User: How does a binder grip a surface where lysine, arginine and histidine side chains lie among aromatic and aliphatic ones? The target is an extradiol ring-cleavage dioxygenase from Actinomycetota, and the binder is a nanobody.

Target sequence: MSLDRFNPDLAVHRLVQELKRDRILREEFERDPAAVAERSGLSAAEVAAIRGRDFKALFELGMHPFLLGQLSRLIFGTTEGTATSAAAEALVASLRGEDAPAS

Starting nanobody: EVQLVESGGGLVQPGGSLRLSCAASGRTSSLDDMGWFRQAPGQEREFVALIDLYVGITDYSDSAKGRFTISRDNAKNTVYLQMNSLKPEDTGVYFCAAMSYRPRLTEYWGQGTQVTVSS

Folding the sequences together gives this model.
């Protein structure tokens, strides 16, 4: 995957960092992800993707693969120091079509 | 502006170990994540590991899990990649990467350090 396909101005990039560093914000996000996303300045498309846990939509909006994996961990509620980004990495690989040889 | 300098690469036999270092300098207080990518000849750069510089959460590629460990020395603005049980398929140039997410996502890259795993 090319790292130059991401949108550097995508607001969800900043939201992920805030969620990693602020437990109270994470708790609010769990209760109402759309409200937190709107308050953080995310676009309507980003908010809809977060509400629906639509990682493909976030990828298509230009979310960086590093942050897509970290967001999946935040959404699935992993404990501190336990990273389970394999599901998000598998999703990102699937979105790139690497496991669809259909020749 | 941030500069990244990798070191610790070299030639090692299969099953061996190497420890890579990446020292960050410049406006390092703006950095949010640091990590490692690698690139074999004729291949695209692939993710290896990352560490969050504030809370210390780590993440690894499937090929790195169980064999590689990323760590950080906060006082030195340096991250390390301990690579154990090295295999020939780990051969490549290892690049340090750092990310700043405010106000917009910015990537910083080192020049790379060669790791060769060969009998």
């Amino acid at each position: 995957m090319s790292l130059d396909r991401f949108n550097p101005d995508l607001a969800v990039h900043r939201l992920v960092q805030e969620l990693k560093r602020d437990r109270i914000l994470r708790e609010e996000f769990e209760r109402d992800p759309a409200a937190v996303a709107e308050r953080s300045g995310l676009s309507a498309a980003e908010v809809a993707a977060i509400r629906g846990r639509d990682f493909k939509a976030l990828f298509e909006l230009g979310m960086h693969p590093f942050l897509l994996g970290q967001l999946s961990r935040l959404i699935f509620g992993t404990t501190e120091g336990t990273a389970t980004s394999a599901a998000a990495e598998a999703l990102v690989a699937s979105l790139r079509g690497e496991d669809a040889p259909a020749s | 502006e941030v500069q990244l300098v990798e070191s610790g690469g070299g030639l090692v036999q299969p099953g061996g170990s190497l420890r890579l270092s990446c020292a960050a300098s410049g406006r390092t207080s703006s950095l949010d994540d640091m990590g490692w990518f690698r690139q074999a000849p004729g291949q695209e750069r692939e993710f290896v590991a990352l560490i969050d510089l504030y809370v210390g959460i780590t993440d690894y590629s499937d090929s790195a899990k169980g064999r590689f460990t990323i760590s950080r020395d906060n006082a030195k603005n340096t991250v390390y990649l301990q690579m154990n049980s090295l295999k020939p398929e780990d051969t490549g140039v290892y690049f340090c990467a750092a990310m700043s997410y405010r106000p917009r996502l910015t990537e910083y890259w080192g020049q790379g350090t060669q790791v060769t795993v060969s009998s």

Reply: It has to balance pairing charges against burying nonpolar surface, on a mostly helical site. All structures and binding effects here come from computation, not measurement. Numbering runs sequentially along each chain, rather than by an antibody scheme.

User: The binder's Ile57, in CDR2, rests against the target's Arg73, and its Met99, in CDR3, against His64 and Phe66. Predict the consequence of Ile57 to Tyr together with Met99 to Ile.

Reply: Probably stronger engagement, making this the best design so far. Both new residues keep the same partners, and the binder gains contacts with the target's N-terminus. A ring may cover arginine's flat end better, but this variant cannot apportion the credit.

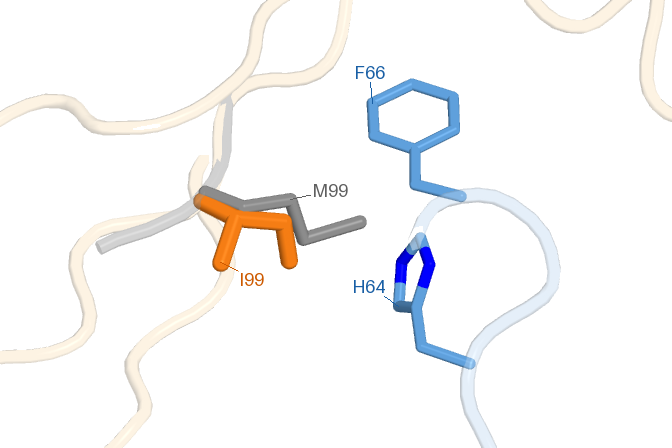
Met99 to Ile near the target's His64 and Phe66, with the old side chain gray, the new one orange and target residues blue. The close-ups each come from a single predicted structure, whose polar contacts are dashed; only those that persist from model to model count as bonds in the text.

User: In CDR2, Val55 only grazes the target's Lys20, while Tyr57 lies on Arg73. What happens to affinity with Val55 to Trp plus Tyr57 to Glu?

Reply: Predicted affinity falls, and neither replacement is kept. No reliable pose emerges, so the added bulk, the lost ring or both could be responsible.

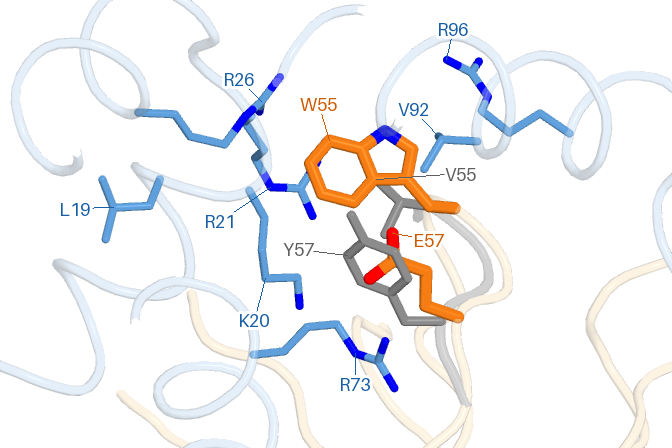
Val55 to Trp and Tyr57 to Glu, with target residues including Lys20, Arg26 and Arg73.

User: Thr58 in CDR2 hydrogen-bonds through its backbone to the target's Arg73. Tell me plainly whether Thr58 to Trp helps or harms.

Reply: It harms predicted binding, so threonine stays. The docking is uncertain. Tryptophan has the same backbone groups, but losing a β-branched side chain might disturb the strand that presents them.

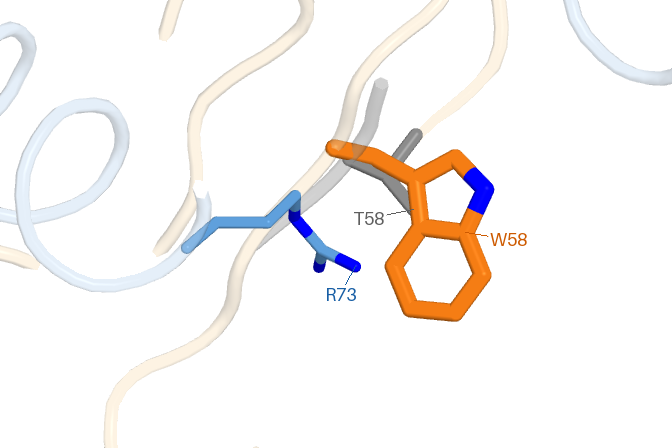
Thr58 to Trp beside the target's Arg73.

User: Asp33 in CDR1 hydrogen-bonds to the target's Gln17 and Gln70, and both it and Asp52 in CDR2 form salt bridges with Lys20. Is Asp33 to Leu with Asp52 to Gln better, worse or the same?

Reply: Far worse in the prediction, and both are dropped. The complex cannot be placed with confidence. Removing both of the lysine's acidic partners is a plausible cause, though the two effects are not separated here.

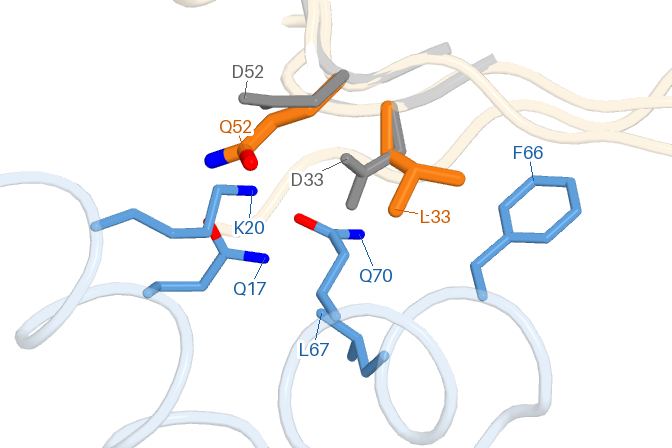
Asp33 to Leu and Asp52 to Gln, with target residues including Gln17, Lys20 and Gln70.

User: Tyr57 still lies against the target's Arg73. Rate the reversal, Tyr57 to Ile, as positive, negative or null for affinity.

Reply: Negative, the model suggests, with no dependable pose. Since Ile99 is unchanged, this isolates a contribution from the tyrosine, which stays. Its ring probably suits arginine better than a branched aliphatic group does.

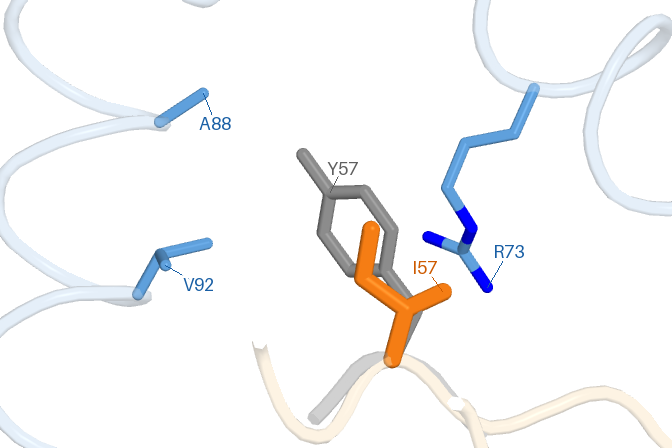
Tyr57 to Ile near the target's Arg73, Ala88 and Val92.

User: The binder's Ile99 contacts the target's His64 and Phe66. What does Ile99 to Gly do to engagement?

Reply: Much weaker engagement is expected, so isoleucine remains. There is no trustworthy pose, but glycine would leave a gap beside Phe66 and could loosen the base of CDR3.

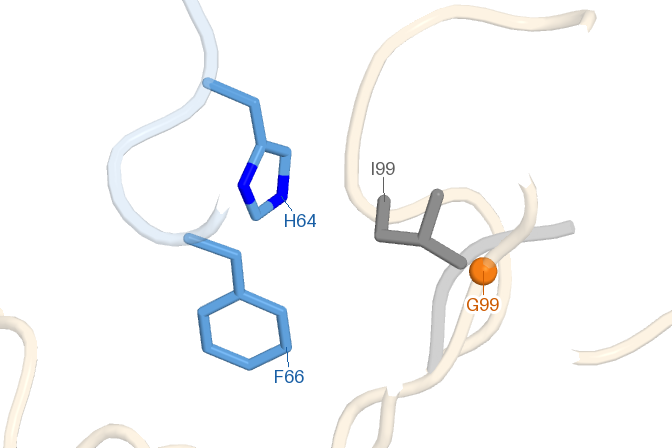
Ile99 to Gly beside the target's His64 and Phe66.

User: Leu50 in CDR2 nestles against the target's Phe66 and Gln70. How does affinity respond to Leu50 to Tyr?

Reply: Computed affinity falls, and leucine is retained. The binding geometry is unresolved; perhaps a longer, rigid ring cannot fit where leucine does.

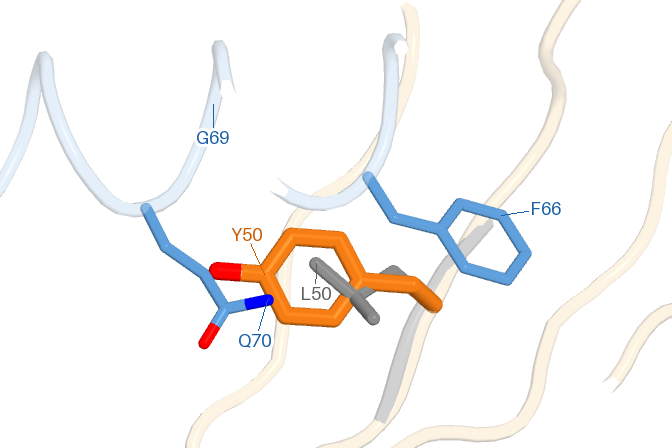
Leu50 to Tyr near the target's Phe66, Gly69 and Gln70.

User: Arg102 in CDR3 sits close to the target's Arg21. Does Arg102 to Ile help or harm?

Reply: It helps greatly in the prediction, giving a new best design so far. The pose shifts, and Ile102 settles against the target's His13 and Arg14. The binder's Tyr54 gains a hydrogen bond to Arg21 and its Val55 closes on Lys20, while a few other contacts lapse. The gain probably combines relief from like-charge repulsion with new nonpolar contact.

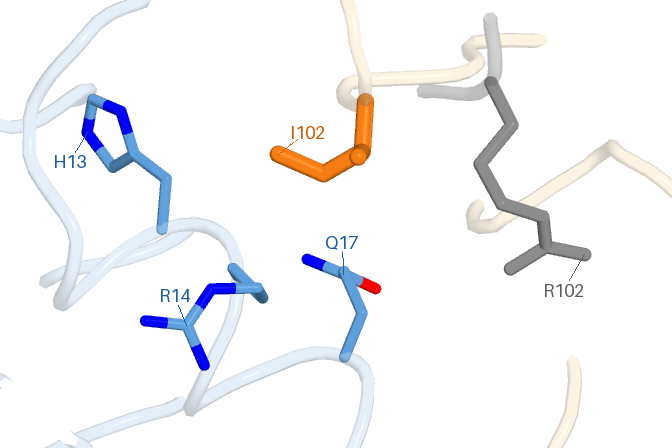
Arg102 to Ile with the target's His13, Arg14 and Gln17.

User: The binder's Asp52 now touches the target's Lys20 without a salt bridge. How does Asp52 to Tyr compare with the best design so far?

Reply: It is predicted to be far worse and is discarded. No convincing pose is found, possibly because there is too little room for a ring beside the lysine.

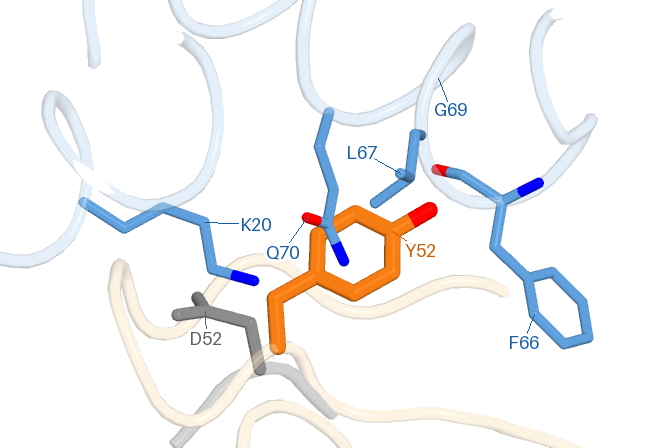
Asp52 to Tyr, with target residues including Lys20, Phe66 and Gln70.

User: Leu105 in CDR3 leans on the target's Leu3 and Phe6. How would you rate Leu105 to Tyr?

Reply: Positive for modelled affinity, and it becomes the best design so far. Tyr105 keeps Phe6, gives up Leu3, and both touches and hydrogen-bonds to His64. Tyrosine probably suits this spot because it offers a ring and a polar group together.

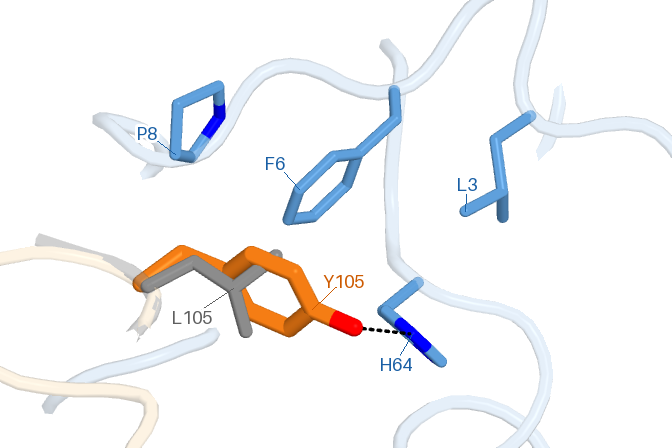
Leu105 to Tyr with the target's Leu3, Phe6, Pro8 and His64.

User: The binder's Asp52 still rests on the target's Lys20. Predict the consequence of Asp52 to Gln alone.

Reply: Probably much weaker engagement, so it is not adopted. The pose is again uncertain. This replacement is costly even with Asp33 intact, whether through its extra length or its missing charge.

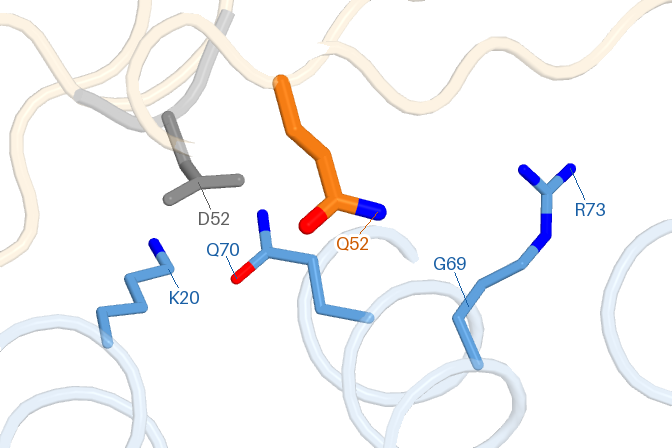
Asp52 to Gln near the target's Lys20, Gly69, Gln70 and Arg73.

User: The binder's Tyr57 now spans the target's Gln70, Arg73 and Leu74. What happens to affinity with Tyr57 to Glu by itself?

Reply: Predicted affinity falls sharply, and tyrosine stays. Glu57 does form a salt bridge with Arg73, but the broad packing disappears, the pose shifts, and the binder's Asp33 loses its bonds to Lys20 and Gln70. An ion pair apparently cannot replace the ring's coverage.

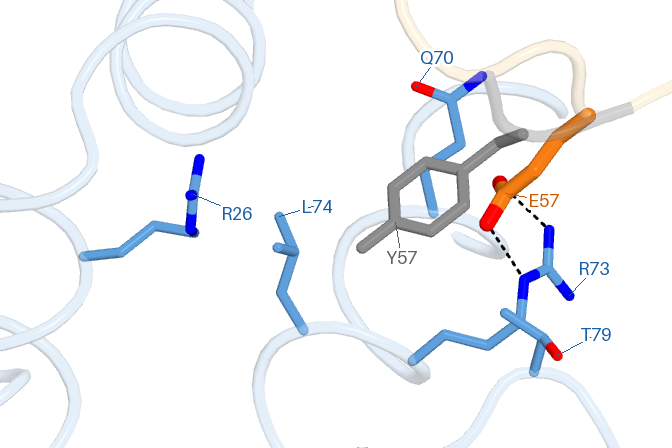
Tyr57 to Glu, with target residues including Gln70, Arg73 and Leu74.

User: Take the binder's Asp52 again, against the target's Lys20. Does Asp52 to Ser help or harm?

Reply: Neither, really, by the prediction, so aspartate is kept. Ser52 hydrogen-bonds to the target's Gln70, while the binder's bond to Arg21 passes from Tyr54 to the backbone of Leu31. The charge at 52 thus looks dispensable, which points to size as the trouble with glutamine and tyrosine.

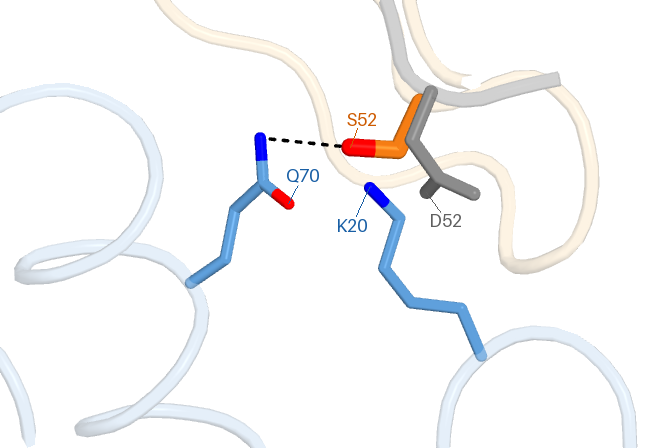
Asp52 to Ser with the target's Lys20 and Gln70.

User: The binder's Ile99 now touches just the target's Phe66. Is Ile99 to Phe better, worse or the same?

Reply: About the same in the model, and isoleucine remains. Phe99 meets Phe66 too. Given the glycine result, nonpolar bulk seems to matter more here than exact shape.

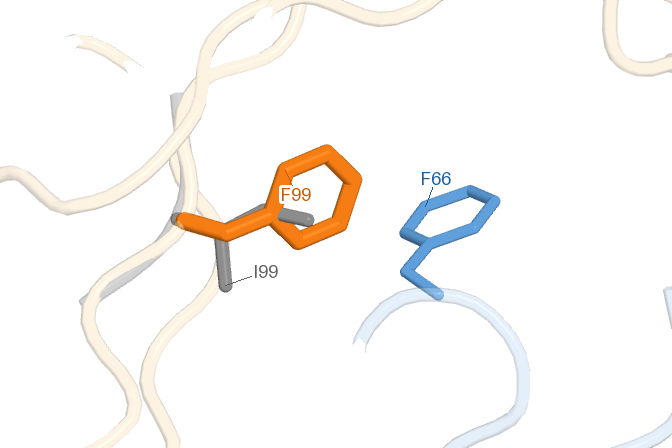
Ile99 to Phe beside the target's Phe66.

User: With the binder's Asp52 still against the target's Lys20, rate Asp52 to Ile.

Reply: Strongly negative for expected affinity, so it is set aside. No reliable pose results. A branched, greasy side chain probably fits poorly where only small polar ones have been tolerated.

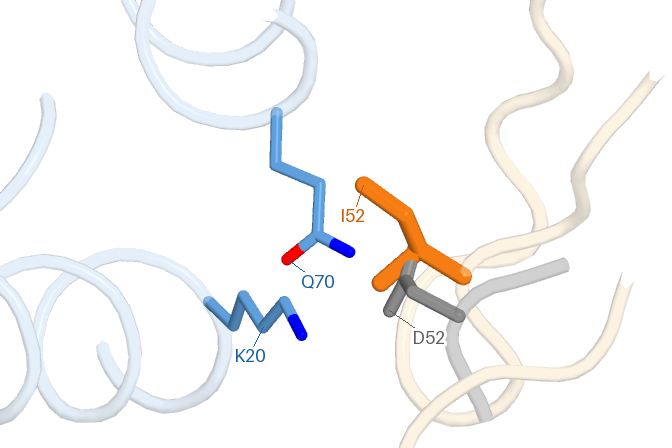
Asp52 to Ile with the target's Lys20 and Gln70.

User: Tyr54 in CDR2 lies along the target's Lys20 and Arg21, and hydrogen-bonds to the latter. What does Tyr54 to Lys mean for engagement?

Reply: Far weaker engagement is predicted, and tyrosine is retained. The nanobody docks differently, with Lys54 against the target's Phe66. Trading a ring for a positive charge beside two basic residues probably destabilizes the earlier arrangement.

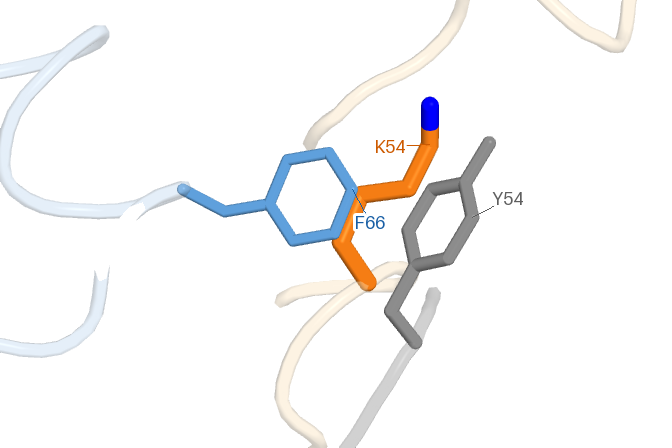
Tyr54 to Lys with the target's Phe66.

User: The binder's Val55 contacts the target's Lys20 and Arg26. What happens to affinity on introducing Val55 to Ile?

Reply: Computed affinity holds steady, so valine stays. Ile55 touches the same two residues, and its extra carbon seems to add nothing useful.

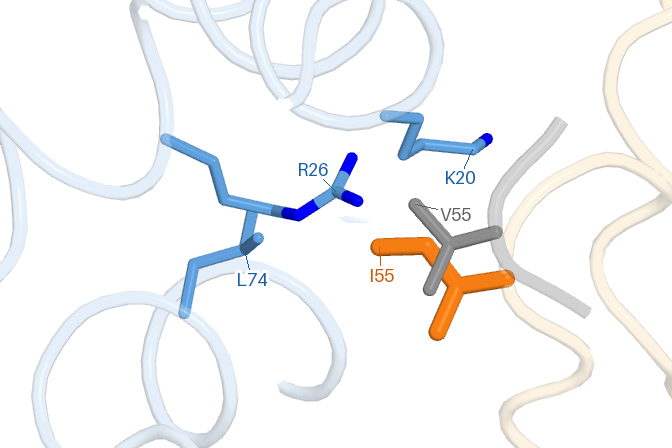
Val55 to Ile near the target's Lys20, Arg26 and Leu74.

User: Asp32 in CDR1 touches the target's Gln17 and forms a salt bridge with Arg21. Plainly, does Asp32 to Trp help or harm?

Reply: It harms predicted binding badly and is not carried forward. The pose is left in doubt. Tryptophan both removes the arginine's counter-charge and adds considerable bulk, and either could explain the loss.

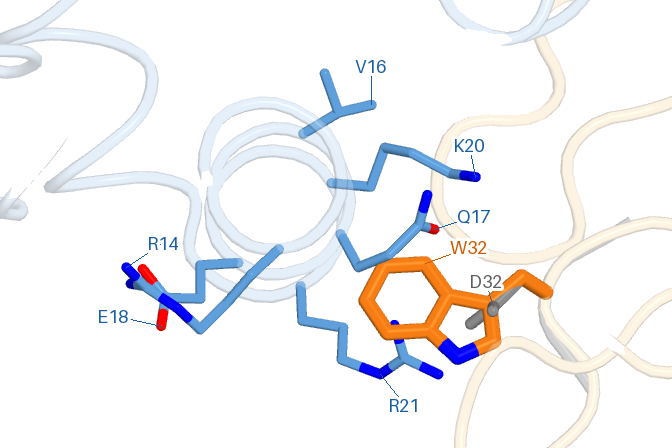
Asp32 to Trp, with target residues including Gln17, Lys20 and Arg21.

User: Tyr101 in CDR3 sits among the target's Gln17, His64 and Leu67. Is Tyr101 to Val better, worse or the same?

Reply: Far worse, according to the prediction, so tyrosine stays. Val101 keeps Gln17 and Leu67 and picks up His13, but no longer reaches His64, and the binder's Ile102 loses His13. Despite some new contacts elsewhere, valine probably fills this space too poorly.

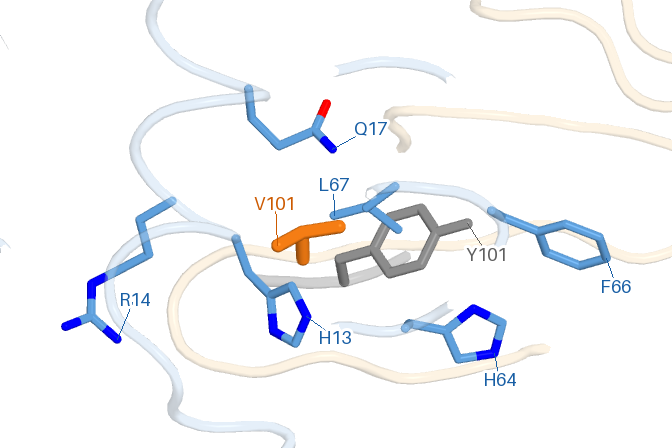
Tyr101 to Val, with target residues including His13, Gln17, His64 and Leu67.

User: Which design comes out best overall?

Reply: The one carrying Ile57 to Tyr, Met99 to Ile, Arg102 to Ile and Leu105 to Tyr. It is predicted to bind far better than the start, with a confidently modelled interface.

Final nanobody: EVQLVESGGGLVQPGGSLRLSCAASGRTSSLDDMGWFRQAPGQEREFVALIDLYVGYTDYSDSAKGRFTISRDNAKNTVYLQMNSLKPEDTGVYFCAAISYIPRYTEYWGQGTQVTVSS

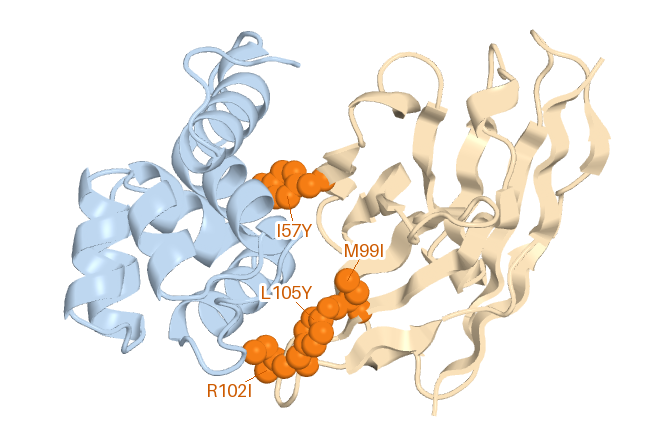
The whole final complex, with the target pale blue, the binder pale orange and side chains that differ from the start as orange spheres.

User: So what does this target want from a binder?

Reply: The predictions favor tyrosines at binder positions 54, 57, 101 and 105. These cover, respectively, the target's Lys20 and Arg21; Gln70, Arg73 and Leu74; Gln17, His64 and Leu67; and Phe6 and His64. They also favor nonpolar cover for the target's Phe66, from Leu50, isoleucine or phenylalanine at 99, and the untested framework residues Phe37 and Phe47. The largest gain comes from isoleucine at 102, against His13 and Arg14.

The binder's Asp32 and Asp33 pair with Arg21 and Lys20 and look worth keeping, although Asp33 is never changed alone. Position 52 does best small and polar, as aspartate or serine, and 55 accepts valine or isoleucine.

The predictions disfavor positive charge at 54 or 102, larger side chains at 32, 50, 52 or 58, and shrinking 99 or 101. Basic as this site is, they also disfavor giving up the ring at 57 for a salt bridge.